# Substitutions in a nanobody designed against Rickettsia bellii bS16

The target is small ribosomal subunit protein bS16 from Rickettsia bellii.

Target sequence: MAVKIRLARGGAKKRPFYRVVVANATAPRDGDFLEKVGTYNPMLAKDSNERVVLKADRVEYWLKSGAKPTDRVARFIEQAGIALPEKVKKEMEVKLKNRKAKPSKKEAKEA

Starting nanobody, numbered sequentially along the chain: EVQLVESGGGLVQPGGSLTLSCAASGSISGFINTAWYRQAPGKKRELVAGILSHGSTSYADSVKGRFTISRDNAKNSVYLQMNSLRAEDTAVYYCAVITSINRGPSHWGQGTLVTVSS

In silico complex, binder last:
């Protein structure tokens, strides 16, 4: 059973707010999840301490349990100074090389 | 303006121990994270360990069980206890602070060299 750490959209229309959640890979993006481990509020200033919030001990627990963060969540984890498993870091390196030739996964979904 | 000064690096035999210190010129209790990074010759700088403002810690897989990060708010200092050192731990070790997760590390120390050699 594959478990992911990903963004789940919440908030009101025109006021997007995201939960950082641990969920089964087969679950709908904005559906049921196993645990909320943070928030992402893009309406806040880029240097705001509340723009991205992570529960570091819970994120580390799920990473040790084999949960796979999506690209955006993995970047937040690194930016927070929380260590990623070596396997995840290597996968991100490959994806970054591929992004030079293709739009981001978010942009591709929106197309 | 925060300044960070690392100390405690040196030459040590495999299996040995060292304690690195990172002293801050201002309070570190308000930072989101204080973390140790390292850069070996010819390699990219990598995260080693971090300690968040409310005390949660994280460690790279390569150092888990061997390294321990800690913080002393009264001394405005963060420490890295390194045990069971190996040749691959040879690197310049940097202390950094993170004031915003969105922006990542914002201030770095000058670095302290750790050499693990027979």
């Amino acid at each position: 059973m594959a478990v992911k750490i990903r963004l789940a959209r919440g908030g009101a229309k025109k006021r997007p707010f995201y939960r950082v959640v641990v969920a089964n890979a087969t679950a709908p993006r904005d559906g049921d999840f196993l645990e909320k481990v943070g928030t992402y509020n893009p309406m806040l200033a880029k240097d705001s301490n509340e723009r991205v919030v992570l529960k570091a001990d819970r994120v580390e627990y799920w990473l040790k349990s084999g949960a796979k963060p999506t690209d955006r969540v993995a970047r937040f984890i690194e930016q927070a100074g929380i260590a990623l498993p070596e396997k995840v870091k290597k996968e991100m390196e490959v994806k970054l090389k591929n992004r030079k030739a293709k739009p981001s996964k978010k942009e591709a979904k929106e197309a | 303006e925060v300044q960070l000064v690392e100390s405690g690096g040196g030459l040590v035999q495999p299996g040995g121990s060292l304690t690195l210190s990172c002293a801050a010129s201002g309070s570190i209790s308000g930072f989101i994270n204080t973390a140790w990074y390292r850069q070996a010759p010819g390699k990219k700088r990598e995260l080693v360990a971090g300690i968040l403002s409310h005390g949660s810690t994280s460690y790279a897989d390569s150092v888990k069980g061997r390294f321990t990060i800690s913080r002393d708010n009264a001394k405005n200092s963060v420490y890295l206890q390194m045990n069971s050192l190996r040749a691959e731990d040879t690197a310049v070790y940097y202390c950094a602070v993170i004031t915003s997760i969105n922006r990542g590390p914002s201030h770095w120390g000058q670095g302290t060299l750790v050499t693990v050699s027979s």

All structures and outcomes below are computed predictions, and none has been checked by experiment.

## Round 1: S100Y

S100Y is flagged for a large predicted loss of affinity. Binder S100, in CDR3, only grazes the target loop from K46 to N49. The tyrosine variant cannot be placed reliably on the target, perhaps because the ring lacks room beside this loop. The starting design remains the parent sequence.

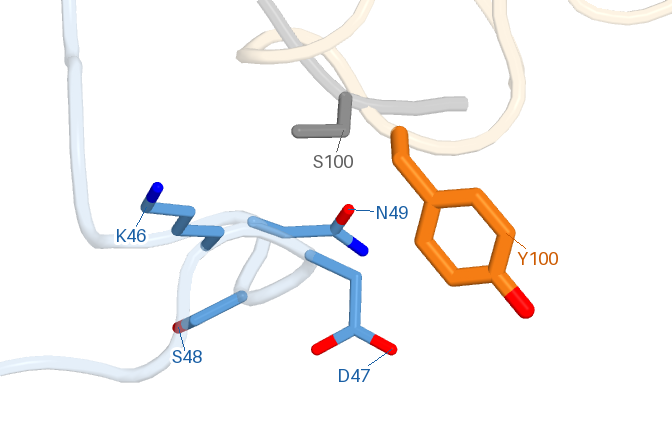
S100Y overlaid on the parent's pose, with the old side chain gray, the new one orange, and target K46, D47, S48 and N49 blue. Throughout, dashed lines are the polar contacts of just the one model drawn; a bond that most other predictions lack is treated as absent in the text.

## Round 2: G50H

Variant G50H is modelled as a severely compromised binder. Binder G50, in CDR2, makes marginal contact with target G81, and the histidine variant has no dependable binding geometry. Glycine has no side chain, so an imidazole here may cause crowding. The parent sequence stands.

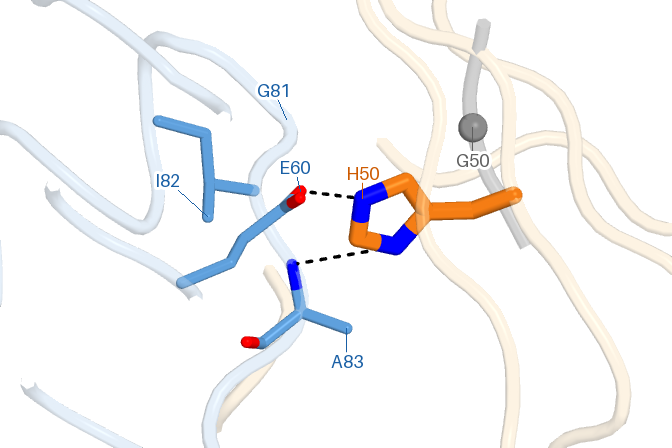
G50H with target E60, G81, I82 and A83.

## Round 3: T99L+N102D

The T99L+N102D variant is predicted to bind the target less well than the parent sequence. In CDR3, T99 skims target N49, whereas L99 rests against target D47. D102 forms a salt bridge with target R51 but gives up the hydrogen bonds of N102 to target Q79 and the K46 backbone. Binder N33 and D61 also lose their bonds to the target backbone at G81 and E86. This round alone cannot apportion the loss, and neither substitution is kept.

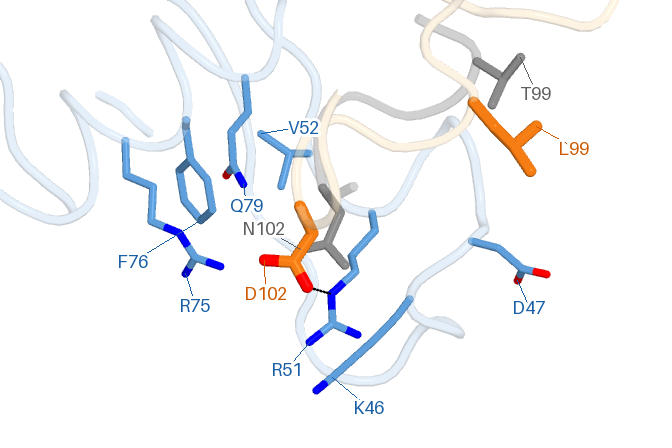
T99L+N102D with target K46, D47, R51 and Q79.

## Round 4: S56V

Against the parent sequence, S56V is expected to win on binding. In CDR2, S56 scarcely reaches target A56 and D57, while valine packs against both helical residues. Its branched, nonpolar side chain probably covers this surface better than a small hydroxyl does. Hydrogen bonds also appear between binder S58 and target E60, and between the binder's I101 backbone and target Q79. S56V enters the parent sequence.

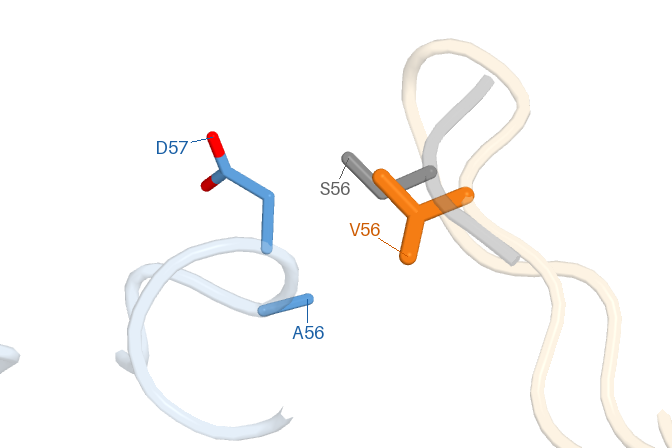
S56V with target A56 and D57.

## Round 5: I101T

Compared with the parent sequence, the binder carrying I101T shows a large computed loss of affinity. I101, in CDR3, sits among target V52, L54, F76, Q79 and A80. Threonine hydrogen-bonds to the target's V52 backbone but packs only against V52 and A80, and neighbouring binder N102 loses hold of target R51. A smaller, polar side chain appears poorly suited to this largely hydrophobic patch. I101 stays.

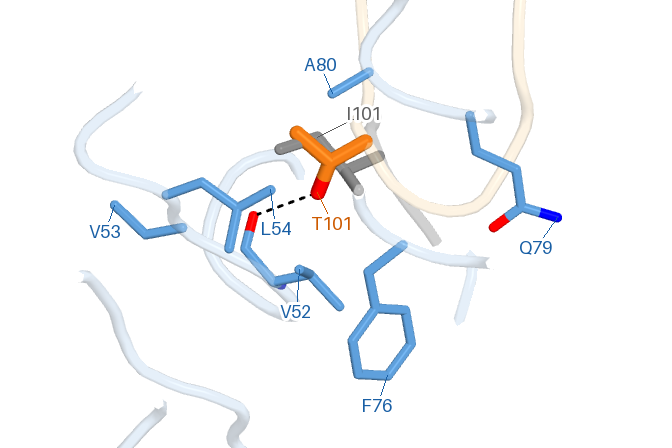
I101T with target V52, V53, L54, F76, Q79 and A80.

## Round 6: N102D

N102D is flagged as making little predicted difference to affinity. Aspartate gains a salt bridge with target R51 and contact with target V52, while the hydrogen bond to the target's K46 backbone passes from binder N102 to S100. The charge pairing may merely offset the cost of desolvating a carboxylate. This points to T99L as the liability in round 3, although that parent lacked S56V. N102D is not carried forward.

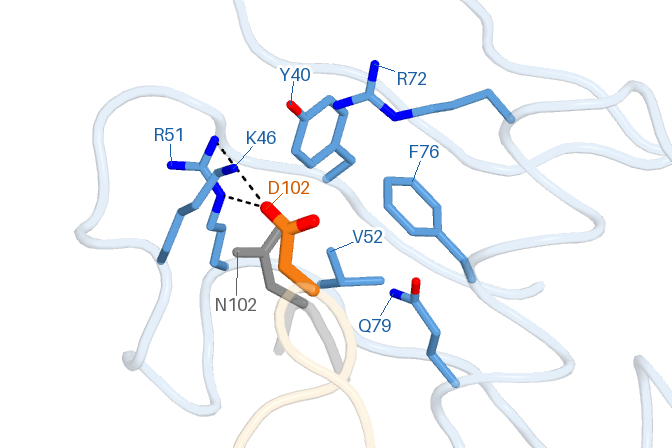
N102D with target K46, R51, V52 and Q79.

## Round 7: R103T+G104Y

Variant R103T+G104Y behaves in the prediction as a much weaker binder. In the parent's CDR3, R103 lies against target D47 and G104 brushes target Q79. No reliable complex emerges for the variant. Removing a positive charge near aspartate or replacing a flexible glycine could each be responsible, and both substitutions are dropped.

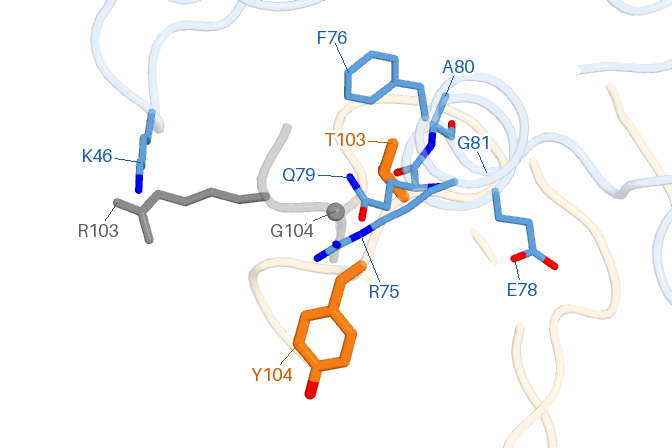
R103T+G104Y overlaid on the parent's pose, with target K46, R75, F76, E78 and Q79.

## Round 8: S58T

The S58T variant is predicted to bind about as well as the parent sequence. At this CDR2 position, either residue hydrogen-bonds to target E60 and the A83 backbone and contacts target I82. The shared hydroxyl plausibly explains the tolerance, even though binder V56 slips off target A56 and binder I101 loses its bond to target Q79. S58 is retained.

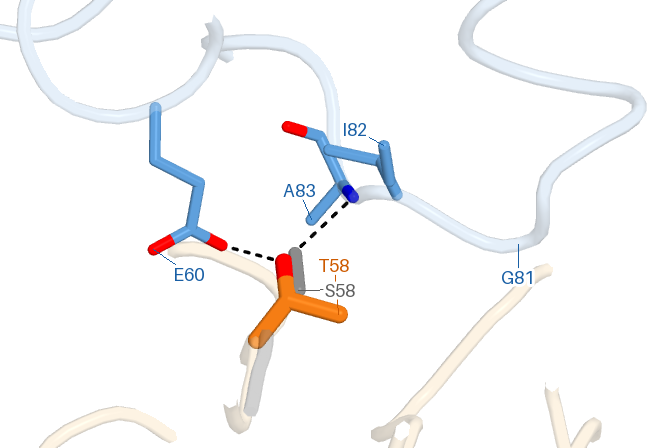
S58T with target E60, G81, I82 and A83.

## Round 9: I98L+N102W

Against the parent sequence, I98L+N102W is expected to lose heavily on binding. In CDR3, I98 rests on target Q79 and A80, and N102 hydrogen-bonds to target K46, R51 and Q79. The variant's placement is too uncertain for its contacts to be read. The bulk of tryptophan and the altered branching of leucine are both possible causes, and neither is adopted.

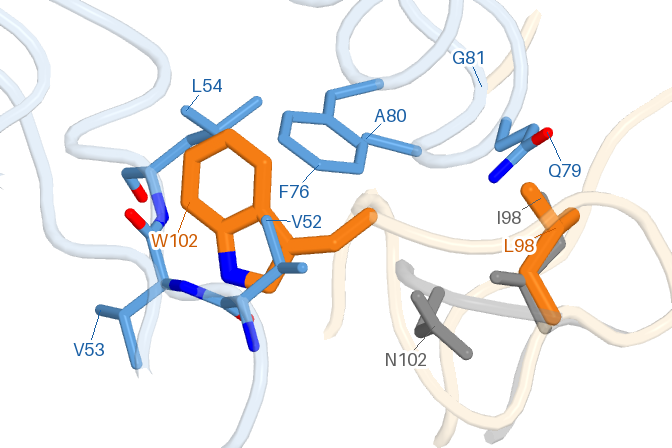
I98L+N102W overlaid on the parent's pose, with target V52, F76, Q79 and A80.

## Round 10: S100K

Relative to the parent sequence, the binder carrying S100K shows a predicted loss of affinity. Serine and lysine both contact target D47, but lysine forms no salt bridge with it. Hydrogen bonds from binder I101 to target Q79 and from binder N102 to target R51 disappear. Together with S100Y, this suggests that large side chains here unsettle CDR3. S100 stays.

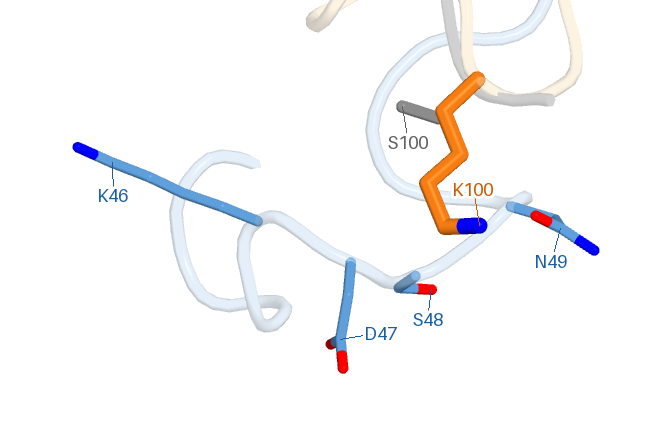
S100K with target K46, D47, S48 and N49.

## Round 11: N102D+G104N

N102D+G104N is flagged for a steep computed drop in affinity. The parent's N102 engages target K46, R51 and Q79, with G104 just reaching Q79, but the variant yields no trustworthy arrangement. Because N102D alone is neutral in the same parent, G104N is the likely cause. As round 7 also hints, the loop may need glycine's small size or backbone freedom. The parent sequence is unchanged.

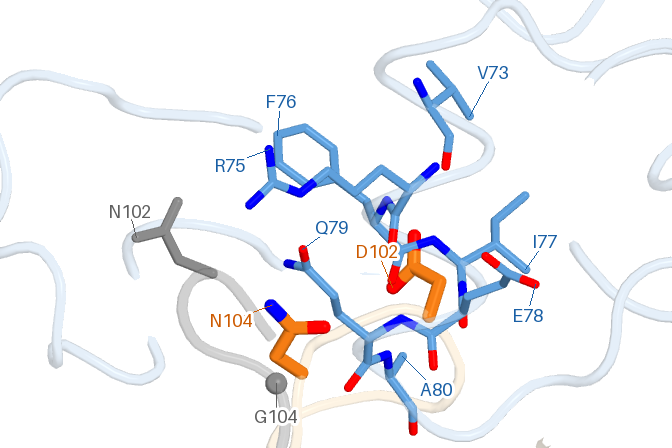
N102D+G104N overlaid on the parent's pose, with target R75, F76, E78, Q79 and A80.

## Round 12: N102H

Variant N102H is modelled as an improved binder. Histidine preserves the hydrogen bonds to target R51 and Q79 and packs against target K46 as well as R51. Binder S100 takes over the bond to the target's K46 backbone, as it does with the neutral N102D. The advantage may therefore come from the imidazole, which offers a flat face to long side chains while still hydrogen-bonding. N102H joins S56V in the parent sequence.

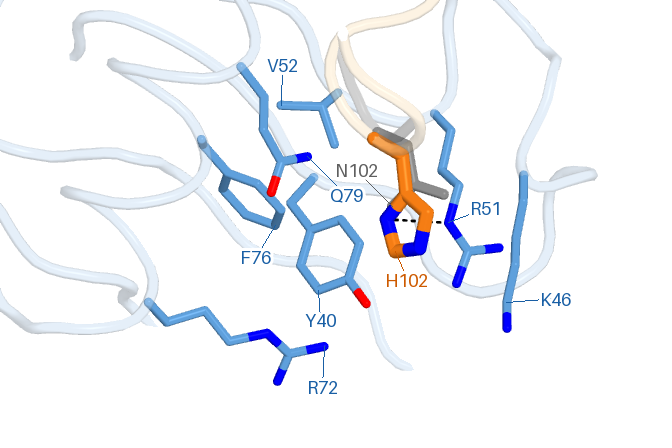
N102H with target K46, R51, V52 and Q79.

## Round 13: T99F+R103K

The T99F+R103K variant is predicted to bind the target better than the parent sequence. F99 lies against target N49, which threonine hardly reaches, and K103 keeps arginine's charge and its contacts with target K46 and D47. Binder I32 now meets target A80, and binder N33 and S100 add hydrogen bonds to the target backbone at G81 and S48, respectively, although binder L52 leaves target I82. The aromatic ring is a plausible contributor, but the substitutions are not separated here. Both are carried forward.

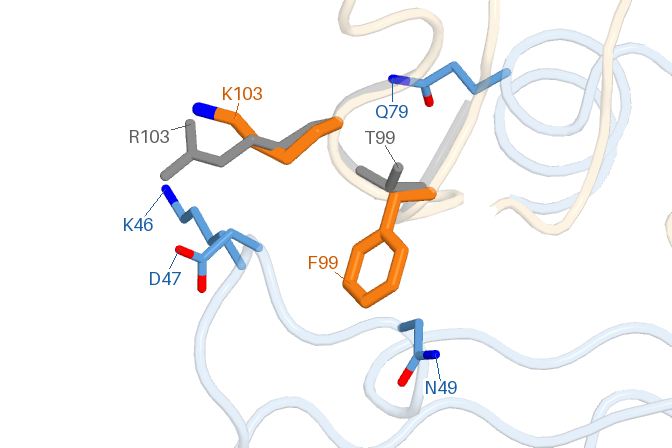
T99F+R103K with target K46, D47, N49 and Q79.

## Round 14: F99N

Against the parent sequence, F99N is expected to lose on binding. Asparagine only skirts target D47 and N49, giving up the ring's packing. The contact of binder I32 with target A80 and the bond from binder S100 to target S48, both acquired in round 13, also vanish. Phenylalanine thus seems to help seat the loop, and it is retained.

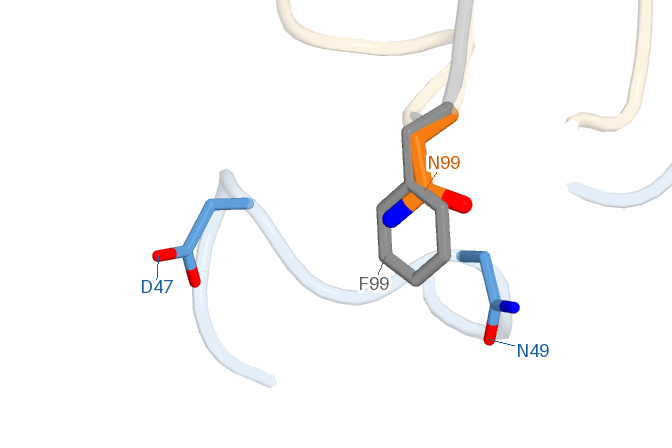
F99N with target D47 and N49.

## Round 15: N33S+L52R

Compared with the parent sequence, the binder carrying N33S+L52R shows a large predicted loss of affinity. In CDR1, N33 hydrogen-bonds to the target backbone at A80 and G81, whereas the shorter serine reaches only A80. In CDR2, R52 keeps leucine's contact with target A56 and adds a bond to the target's L54 backbone. Binder I32 and F99 disengage from target A80 and N49. The missing hydrogen bond or a charge beside nonpolar surface could be at fault, and neither substitution is kept.

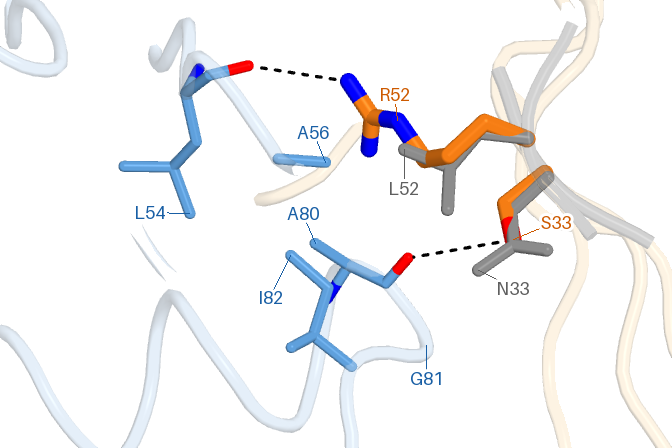
N33S+L52R with target L54, A56, A80, G81 and I82.

## Round 16: L52F

L52F is flagged as roughly neutral for predicted affinity. Phenylalanine maintains leucine's contact with target A56 and extends to target I82, but binder S58 and I32 lose their packing against target I82 and A80. These changes may cancel out. L52 remains in the parent sequence.

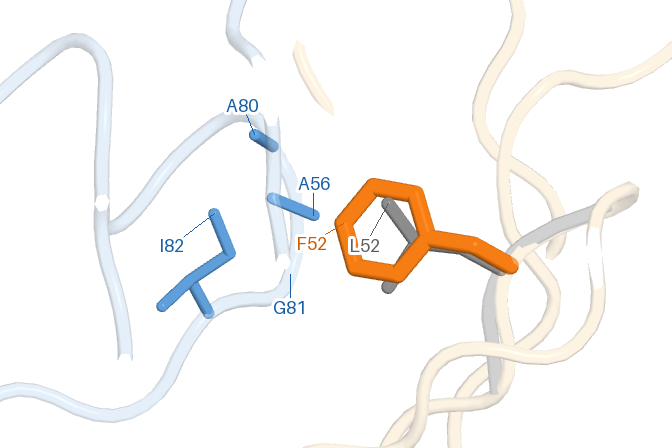
L52F with target A56, A80, G81 and I82.

## Round 17: Y59K

Variant Y59K is modelled as a binder about equivalent to the parent sequence. Tyrosine and lysine alike make only glancing contact with target A83, so this CDR2 side chain probably contributes little to the interface. The substitution is not adopted.

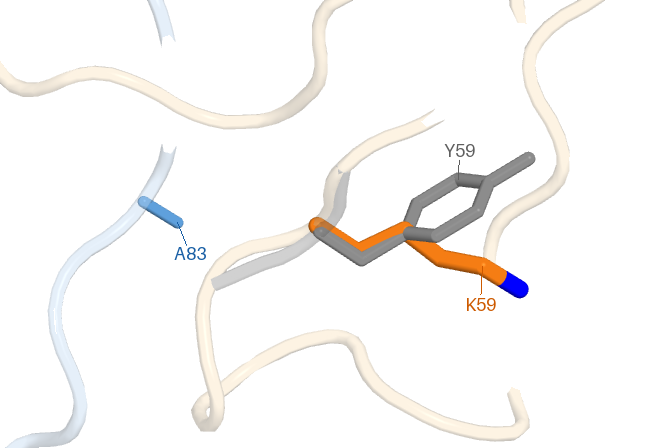
Y59K with target A83.

## Round 18: I101V

The I101V variant is predicted to be a poorer binder than the parent sequence. Valine still contacts target V52, F76 and A80, and its backbone gains a hydrogen bond to target Q79, but it no longer reaches target V53 and L54. Binder I32 and I98 also lose contact with target A80. As with threonine, the shorter side chain seems to underfill the hydrophobic patch. I101 is kept.

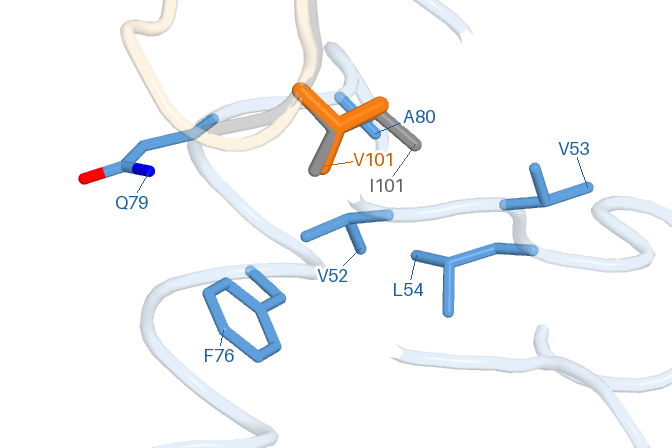
I101V with target V52, V53, L54, F76, Q79 and A80.

## Final design and predicted preferences

The best design in the series is that of round 13, carrying S56V+T99F+N102H+R103K. It is predicted to bind far better than the starting nanobody, and its interface is modelled with confidence.

Final sequence: EVQLVESGGGLVQPGGSLTLSCAASGSISGFINTAWYRQAPGKKRELVAGILSHGVTSYADSVKGRFTISRDNAKNSVYLQMNSLRAEDTAVYYCAVIFSIHKGPSHWGQGTLVTVSS

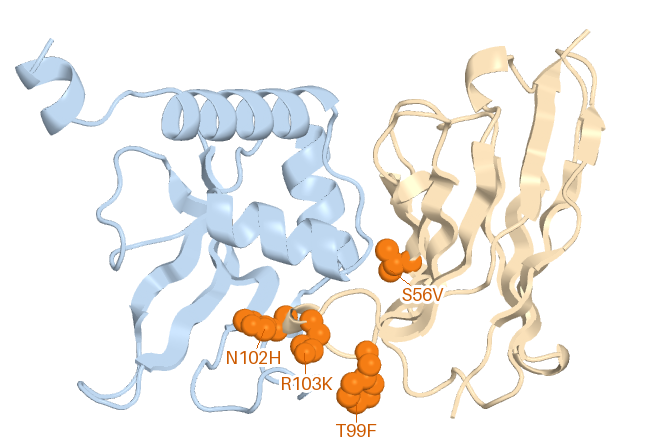
The whole final complex, with the target pale blue, the binder pale orange, and side chains that differ from the start as orange spheres.

The predictions favor a CDR3 anchored by isoleucine at 101, which covers target V52, V53, L54, F76 and A80. Facing the target loop from K46 to R51, they favor phenylalanine at binder position 99, a small hydrogen-bonding serine at 100 and histidine at 102. A basic residue at 103 fits beside target D47, although its effect is never isolated, and glycine appears preferred at 104.

Outside CDR3, the predictions favor valine at binder position 56 against target A56 and D57. They accept serine or threonine at 58, leucine or phenylalanine at 52, and tyrosine or lysine at 59. Binder N33 and framework residues L47 and D61 engage the target stretch from A80 to E86, but none is varied on its own.

The changes to avoid in the binder, according to these predictions, are smaller or more polar residues at 101, large residues at 100, histidine at 50, asparagine and probably leucine at 99, and probably the loss of glycine at 104. The combinations I98L+N102W and N33S+L52R are also strongly disfavored, though neither loss can be assigned to a single substitution.